Engineer: The target is a phosphoesterase from Methanosarcinaceae: MKLIVLSDTHMKTGNIPPQLQTILADCDLVVHAGDFSSLEAYEAFKATGKLKAVFGNTDPFELRQRLPERLKFEVEGVKIGVVHEGGLSITDTTAQGYLAQEMGVDVLIFGHLHHPLIEKKEVMLICPGSPTKPRMSRPSVVELLIEKGSVTGRIISLEGDICGFMKFKDTLKGLEKGKKGTP

The starting design is a 93-residue minibinder: SMEFVRILFEKVYFALKEEDVDKFEKMSEKFAKNPNVTLSDIKKELEKILKPKKVDKLFKEAEKIKLTDKNKPKKSRVREDEKGENILEFKPQ

Co-folded model of the target and the binder:
């Protein structure tokens, strides 16, 4: 079974980018960890017919009434949890690990941080980043392939606007190459 | 170093109010256009968005994290980076 995991789309309209639309069409489930930021965006993802979602901190009140704060489901024997805020750190995932244990899940999906992470401990921790509003990364989603109780997670980088830090990093790489190739 | 700047910028993102994120993005784009940017330049620009004491704290925390992360093992996590490592396999117990 193939899941596409995303979060923090922060869209004012229901206009899903074409590249993302293609990815969403080629999967069994769409998991959104919150921060659609509009009902129009939510309805566009719901229209896939295969959406599982939680609300996030920027979602309007009407959407918070339609979606749960936490979600738990099972795929091929794998217990999956979804929450918008799993913890405040991408580098110290202790809080997310405790939350996964509290929820009794094998995999915890969380958003809010806008930066992709896949980490395994006793549980699998997943932040998909953002396909539309990334922080210190390319736009991203996560693909989960679940077969016979095993989970394979892959970060898929998308085309789109890169953040100022990524532009800065590319400039520094160009300087390093220029130094070596240009005297 | 680039690793220090990456750690520093990550801590800045978590310290900013949502309303200030656009200012930080504009600042970062300015640095992308200037190949001679120094850590002192970065610090001065950050002080336009955050209190100087807060900037000093973030610099100290970034240096501490850089030293710690240097010694951590290994293939239990992936994050998007320039090396293209992007996949992890997991079997629940």
């Amino acid at each position: 079974m193939k899941l596409i995991v995303l979060s923090d789309t922060h869209m004012k309209t229901g206009n899903i980018p074409p590249q993302l639309q293609t990815i969403l069409a080629d999967c069994d489930l769409v998991v959104h960890a919150g921060d659609f930021s509009s009902l129009e965006a939510y309805e566009a993802f719901k229209a896939t017919g295969k959406l599982k979602a939680v609300f996030g901190n920027t979602d309007p009140f009407e959407l918070r009434q339609r979606l749960p704060e936490r979600l738990k489901f099972e795929v091929e024997g794998v217990k999956i949890g979804v929450v918008h805020e799993g913890g405040l750190s991408i580098t110290d995932t202790t809080a997310q690990g405790y939350l996964a244990q509290e929820m009794g899940v094998d995999v915890l999906i969380f958003g809010h941080l806008h930066h992709p992470l896949i980490e395994k401990k006793e549980v699998m921790l997943i932040c998909p980043g953002s396909p539309t509003k990334p922080r210190m990364s390319r736009p991203s989603v996560v693909e989960l392939l679940i077969e016979k109780g095993s989970v394979t997670g892959r970060i898929i980088s998308l085309e789109g606007d890169i953040c100022g830090f990524m532009k800065f990093k590319d400039t520094l790489k160009g300087l390093e190459k220029g130094k070596k190739g240009t005297p | 170093s680039m690793e220090f700047v990456r750690i520093l910028f990550e801590k800045v993102y978590f310290a900013l109010k949502e309303e200030d994120v656009d200012k930080f993005e504009k600042m970062s784009e300015k640095f992308a256009k200037n190949p001679n940017v120094t850590l002192s330049d970065i610090k001065k620009e950050l002080e336009k968005i955050l209190k100087p004491k807060k900037v000093d704290k973030l610099f100290k925390e970034a240096e501490k994290i850089k030293l710690t992360d240097k010694n951590k093992p290994k293939k239990s996590r992936v994050r998007e980076d320039e090396k293209g490592e992007n996949i992890l396999e997991f079997k629940p117990q």

How does it sit?

Analyst: The structures and every shift in binding discussed here are predictions, not measurements. The binder's helices gather Phe9, Phe31 and Ile42 around target Phe168, while binder Glu18 forms a salt bridge with target Arg135. A loop and strand near the binder's C-terminus make backbone hydrogen bonds with target Ile118, Lys120, Val151, Gly153 and Ile155.

Engineer: What does M2L+F9G do in the first helix?

Analyst: It comes out ahead in the prediction and becomes the working design. Leu2 keeps methionine's contact with target Leu172 and trades Lys169 for Lys173 and Glu176. Gly9 gives up the ring that lay against target Met136, Phe165 and Phe168. That may relieve crowding, but neither substitution is tested alone.

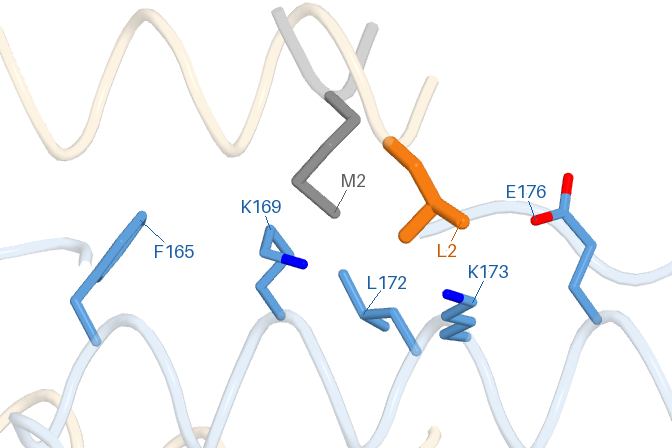
M2L beside target Leu172, Lys173 and Glu176, with the old side chain gray, the new one orange and target residues blue. These views use one predicted model apiece and draw its polar contacts as dashes; a bond that most other predictions lack is treated as absent in the text.

Engineer: And S28G+E80Q, in the second helix and the C-terminal loop?

Analyst: Predicted binding is stronger, so both are kept. Gly28 only grazes target Gly164 and Phe165, where serine rested. Gln80 retains the hydrogen bond to target Arg138's backbone and adds one to Ser157. An amide, able to donate and accept, may suit this spot, though the credit cannot be divided.

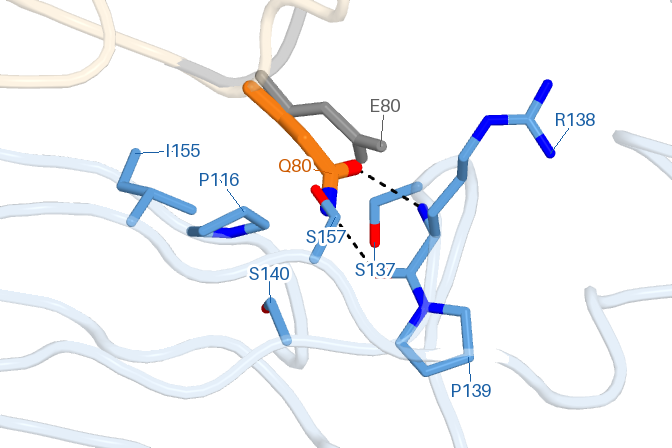
E80Q among target Pro116, Arg138 and Ser157.

Engineer: What about V5A+L88W, in the first helix and the strand?

Analyst: It falls far behind in the prediction, with no reliable placement on the target. Val5 lay against target Phe165, Phe168 and Lys169, and binder Leu88 against target Ile118, Glu119 and Lys120. Alanine may be too small, or tryptophan too bulky.

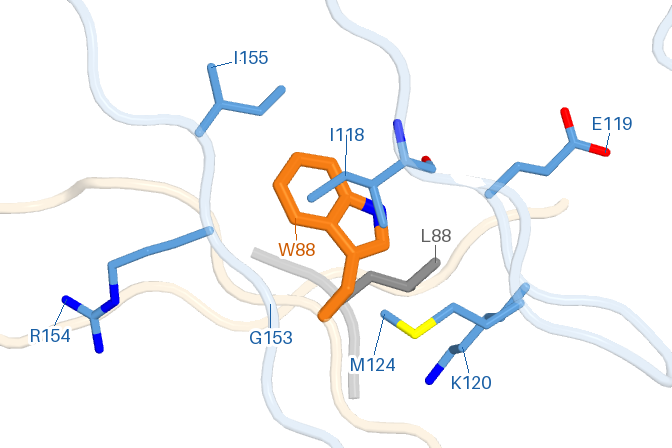
L88W with target Ile118, Glu119 and Lys120.

Engineer: How does E10N+L88R compare?

Analyst: It is predicted to impair binding severely, and again the pose is uncertain. Glu10 touched target Met136, and arginine brings a positive charge to a site beside target Lys120. Both trials replace binder Leu88, which suggests that leucine matters without proving it.

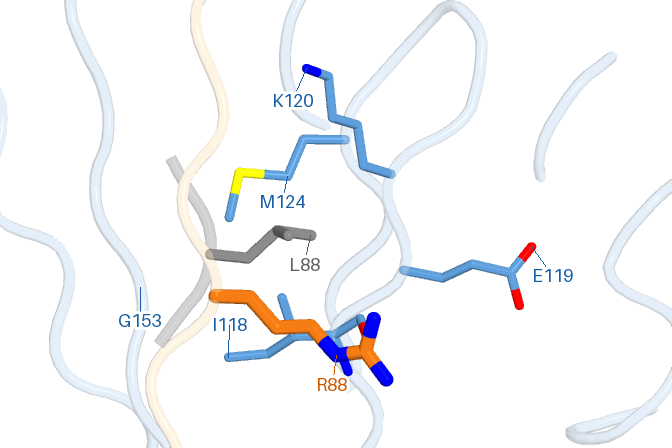
L88R with target Ile118, Lys120 and Met124.

Engineer: Next is V5I+E82W+E89T, spanning helix, loop and strand.

Analyst: The predicted effect is positive, and all three join the working design. Ile5 offers more hydrocarbon to the same target residues, Phe165, Phe168 and Lys169. Thr89 keeps the backbone bond to target Lys120 and adds a hydrogen bond to Thr152; threonine also suits strands. Position 82 has no lasting target contact before or after. Any of the three could contribute.

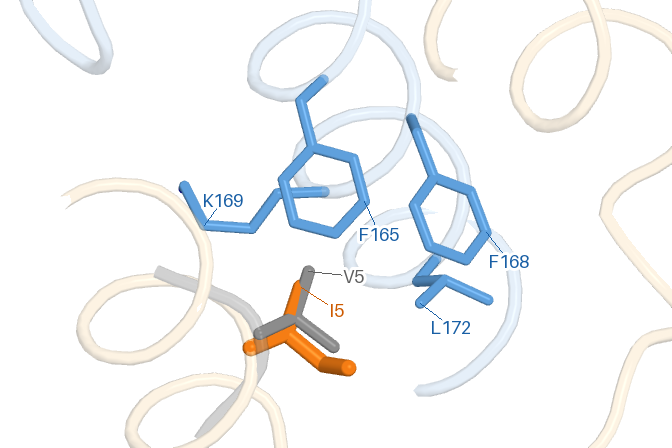
V5I beside target Phe165, Phe168 and Lys169.

Engineer: What happens with I5L+G9Y in the first helix?

Analyst: Predicted binding is much weaker. Leu5 reaches target Phe168 but loses Phe165 and Lys169. Tyr9 puts a ring back against target Met136, Phe165 and Phe168, yet binder Arg6, Glu10 and Tyr13 each lose a contact. The ring may wedge the helix away, or leucine's branching may fit poorly.

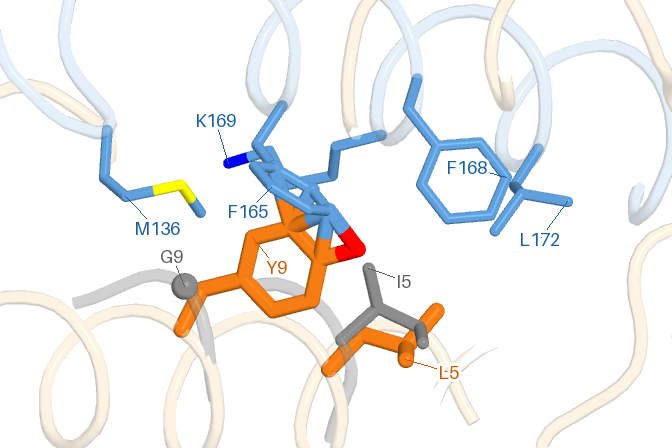
I5L+G9Y near target Met136, Phe165 and Phe168.

Engineer: And F14Q+S76N, in the first helix and the loop?

Analyst: It is predicted to be neutral, so the working design stands. Gln14 gives up the ring's packing against target Ile90 and Leu113. Asn76 keeps serine's backbone pairing with target Lys120 and adds a side-chain hydrogen bond there. The effects may cancel, or both may be small.

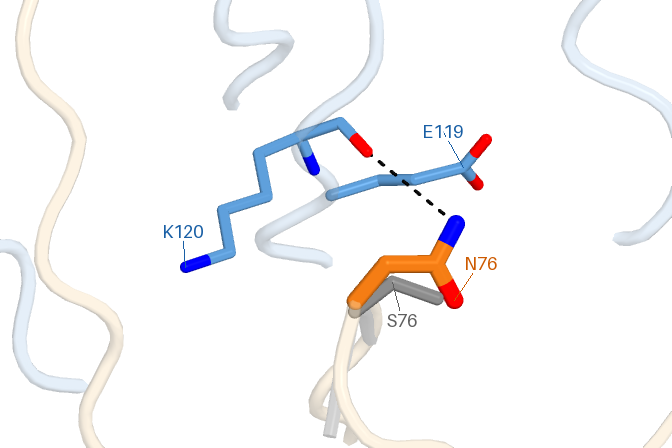
S76N beside target Glu119 and Lys120.

Engineer: Where does G9R+R77Q+F90E land?

Analyst: Far behind in the prediction, without a dependable pose. Arginine adds bulk where Gly9 skimmed target Met136 and Phe165. In the loop, Arg77 lay along target Leu117 and Glu119; in the strand, Phe90 nestled among target residues including Val123 and Met124. Burying glutamate there could be costly, but any of these substitutions might be responsible.

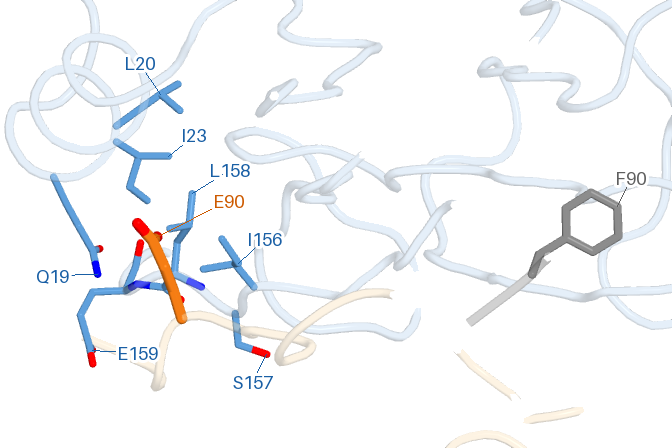
F90E, with the variant laid onto the earlier design's pose and target Gln19, Leu20, Ile23 and Ile156 drawn.

Engineer: What about D20E+V21Y+F24A in the second helix?

Analyst: The predicted effect is negative. Position 20 makes no steady contact either way. Tyr21 keeps valine's contact with target Arg135 and reaches Lys133, but Ala24 loses the ring that met target Phe165. That lost aromatic packing is a plausible cause, even though binder Tyr13 now reaches the same residue.

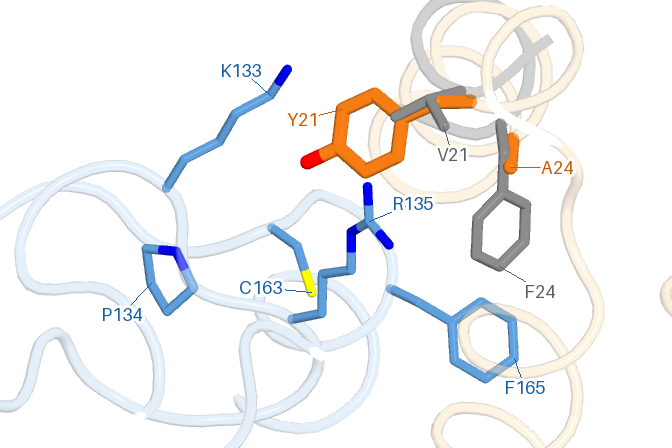
V21Y+F24A near target Lys133, Arg135 and Phe165.

Engineer: How does E29D+I42P+F90I fare?

Analyst: It is predicted to be strongly deleterious. Asp29, in the second helix, keeps the salt bridge to target Lys167 but loses glutamate's packing. Pro42 abandons target Phe168 and may distort the third helix. Ile90 preserves the backbone pairing with target Val151 but no longer reaches Asp106, Glu122 or Val123. Each loss could matter.

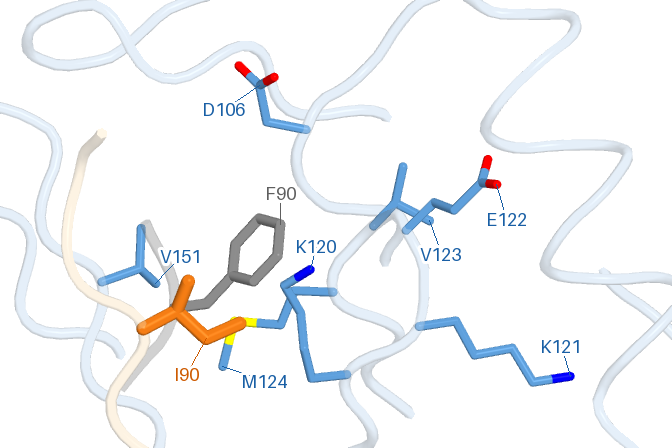
F90I among target Asp106, Lys120, Val123 and Met124.

Engineer: And E29K+V78I, in the second helix and the loop?

Analyst: Predicted binding is about the same, and neither is kept. Lys29 forfeits the salt bridge to target Lys167. Binder Ile78 retains the backbone pairing with target Ile118 and adds side-chain contact with Ile118 and Ile155. Either the bridge is dispensable or the new packing offsets its loss.

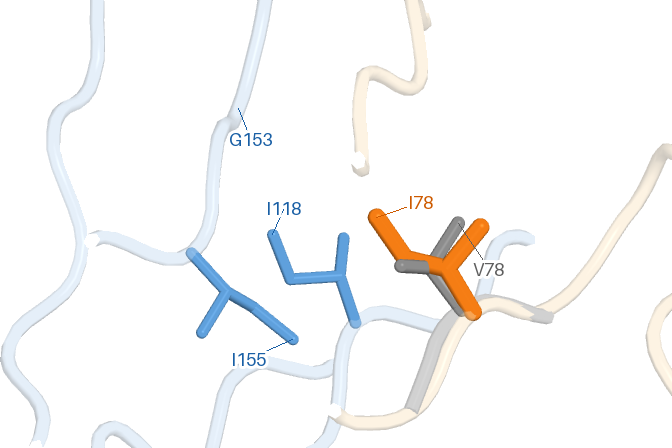
V78I beside target Ile118 and Ile155.

Engineer: What does F14Y+T68E do?

Analyst: It comes out level in the prediction and is not carried forward. Tyr14 stays against target Leu113 and exchanges Ile90 for Ser89, so a hydroxyl seems tolerable there. Binder position 68, in a loop, has no persistent target contact as either residue.

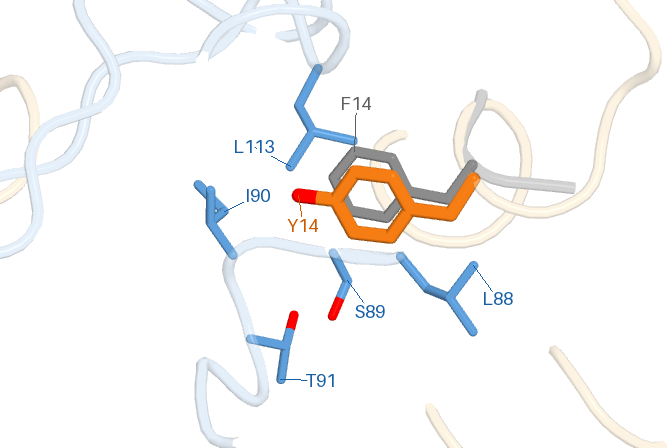
F14Y near target Ser89, Ile90, Thr91 and Leu113.

Engineer: And that tyrosine in F14Y+G28S?

Analyst: The predicted effect is negligible, leaving the working design unchanged. Tyr14 touches target Ile90 and Leu113, as phenylalanine did, plus Ser89. Ser28 regains its contact with target Gly164 and Phe165. Restoring serine appears to cost little, hinting that Gln80 mattered more in the earlier S28G+E80Q pair.

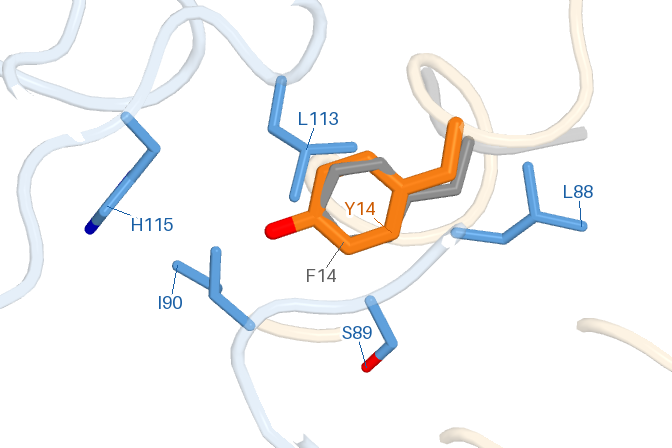
F14Y with target Ser89, Ile90, Leu113 and His115.

Engineer: S76D+Q80D puts two aspartates in the loop. What follows?

Analyst: Predicted binding hardly moves, so neither is adopted. Asp76 maintains the backbone pairing with target Lys120. Asp80 still bonds to target Arg138's backbone but loses Ser157 and Ile155. The bond to Ser157 therefore looks inessential, unless new packing, such as Asp76's against target Lys120, compensates.

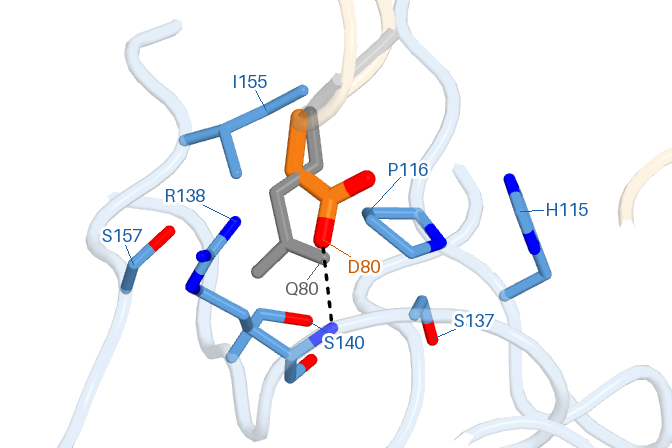
Q80D among target Pro116, Ser137, Arg138 and Ser157.

Engineer: What about E10Q+F14H in the first helix?

Analyst: This trial is predicted to be neutral, and the working design stays. Gln10 adds a hydrogen bond to target His115, which glutamate already touched. His14 leaves target Ile90 and Leu113 to bond with the backbone of target Leu88. Binder Arg79 meanwhile loses its bond to target His115, so gains and losses may balance.

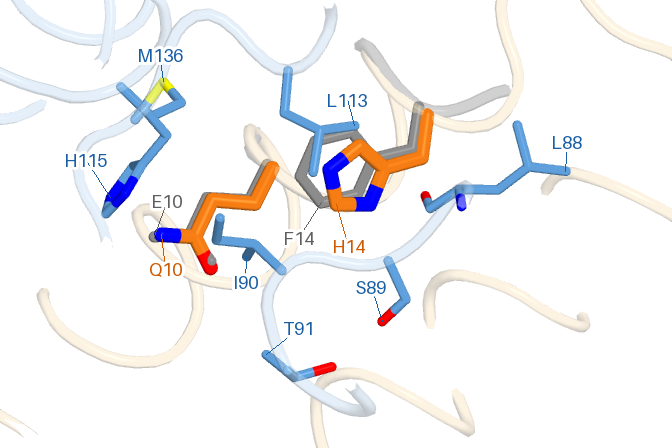
E10Q+F14H near target Leu88, His115 and Met136.

Engineer: How does V21Y+F24A do with binder Asp20 left in place?

Analyst: It is predicted to impair binding greatly, and no trustworthy pose emerges. Val21 rested on target Arg135 and Phe24 on target Phe165, and both trials replacing them fall behind. The contacts do not explain why the drop is larger without D20E.

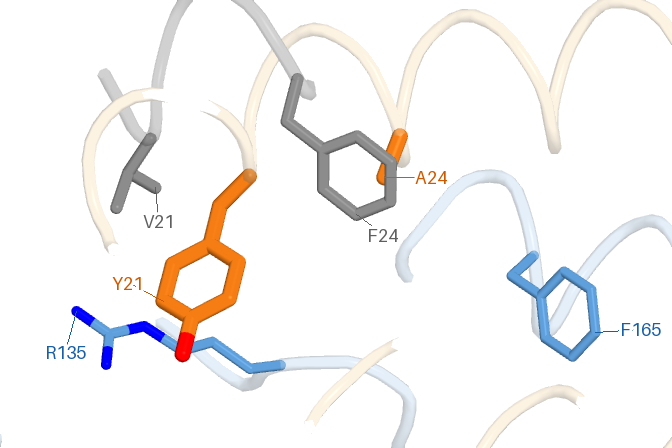
V21Y+F24A with target Arg135 and Phe165.

Engineer: And F14W+G28T+I65L, across three helices?

Analyst: Predicted binding is far weaker, and the binder cannot be placed with confidence. Tryptophan may be too large beside target Ile90 and Leu113. Branched threonine may crowd target Gly164 and Phe165, where glycine and serine fit. Ile65 only brushed target Thr91, though replacing it could affect the binder's fold. The cause remains open.

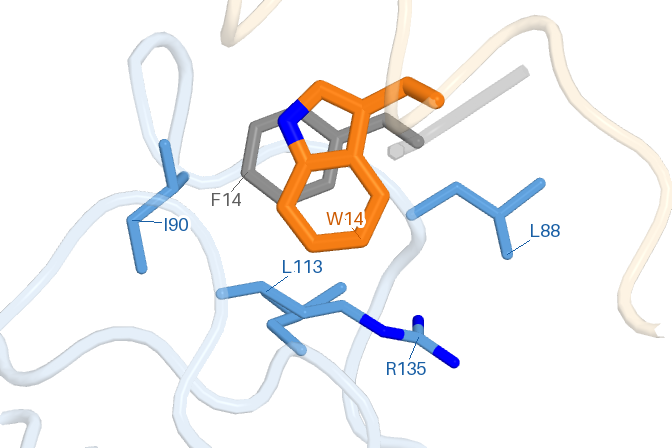
F14W with target Leu88, Ile90, Leu113 and Arg135.

Engineer: What does E18Q+E25Y do in the second helix?

Analyst: The predicted effect is strongly negative. Gln18 swaps the salt bridge with target Arg135 for a hydrogen bond to Asn57. Tyr25 reaches target Lys133 and Ile162, and bonds to Gly164 through its backbone where glutamate used its side chain. Removing two acids near these basic target residues may outweigh the new contacts.

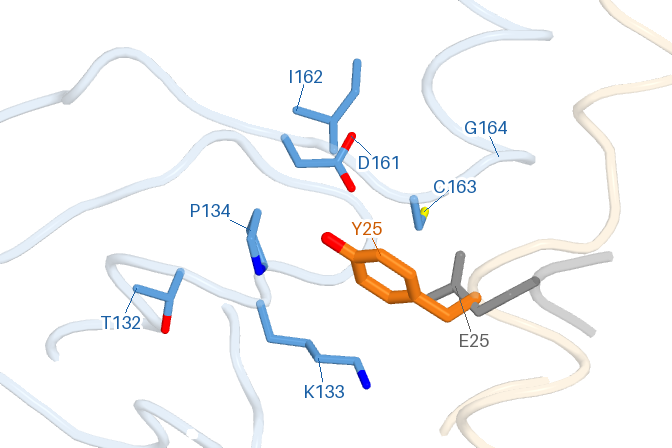
E25Y beside target Lys133, Ile162, Cys163 and Gly164.

Engineer: Which design is best overall?

Analyst: The one carrying M2L+V5I+F9G+S28G+E80Q+E82W+E89T, whose predicted binding is far stronger than the start's, with a confidently modelled interface. Its sequence is: SLEFIRILGEKVYFALKEEDVDKFEKMGEKFAKNPNVTLSDIKKELEKILKPKKVDKLFKEAEKIKLTDKNKPKKSRVRQDWKGENILTFKPQ

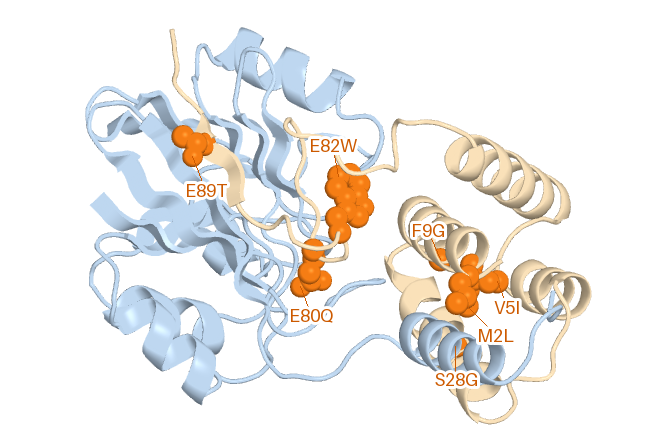
The whole final complex, with the target pale blue, the binder pale orange and side chains that differ from the start as orange spheres.

Engineer: So what does this target want from a binder?

Analyst: The predictions favor hydrophobic cover for target Phe165 and Phe168, supplied by binder Ile5, Phe24, Phe31 and Ile42, with Leu2 further along that target helix. They favor glycine at binder position 9, glycine or serine at 28, and glutamates at 18 and 25, facing target Arg135 and the Gly164 backbone. Along the target's strands, they favor backbone pairing supported by binder Leu88 and Phe90, with polar side chains at 80 and 89. Binder positions 14, 29 and 76 appear more forgiving.

Because the substitutions come in groups, the warnings are inferences. The predictions argue against bulk at binder position 9, tryptophan or arginine at 88, losing the ring at 24 or 90, proline in the third helix, and removing the acids at 18 and 25 together.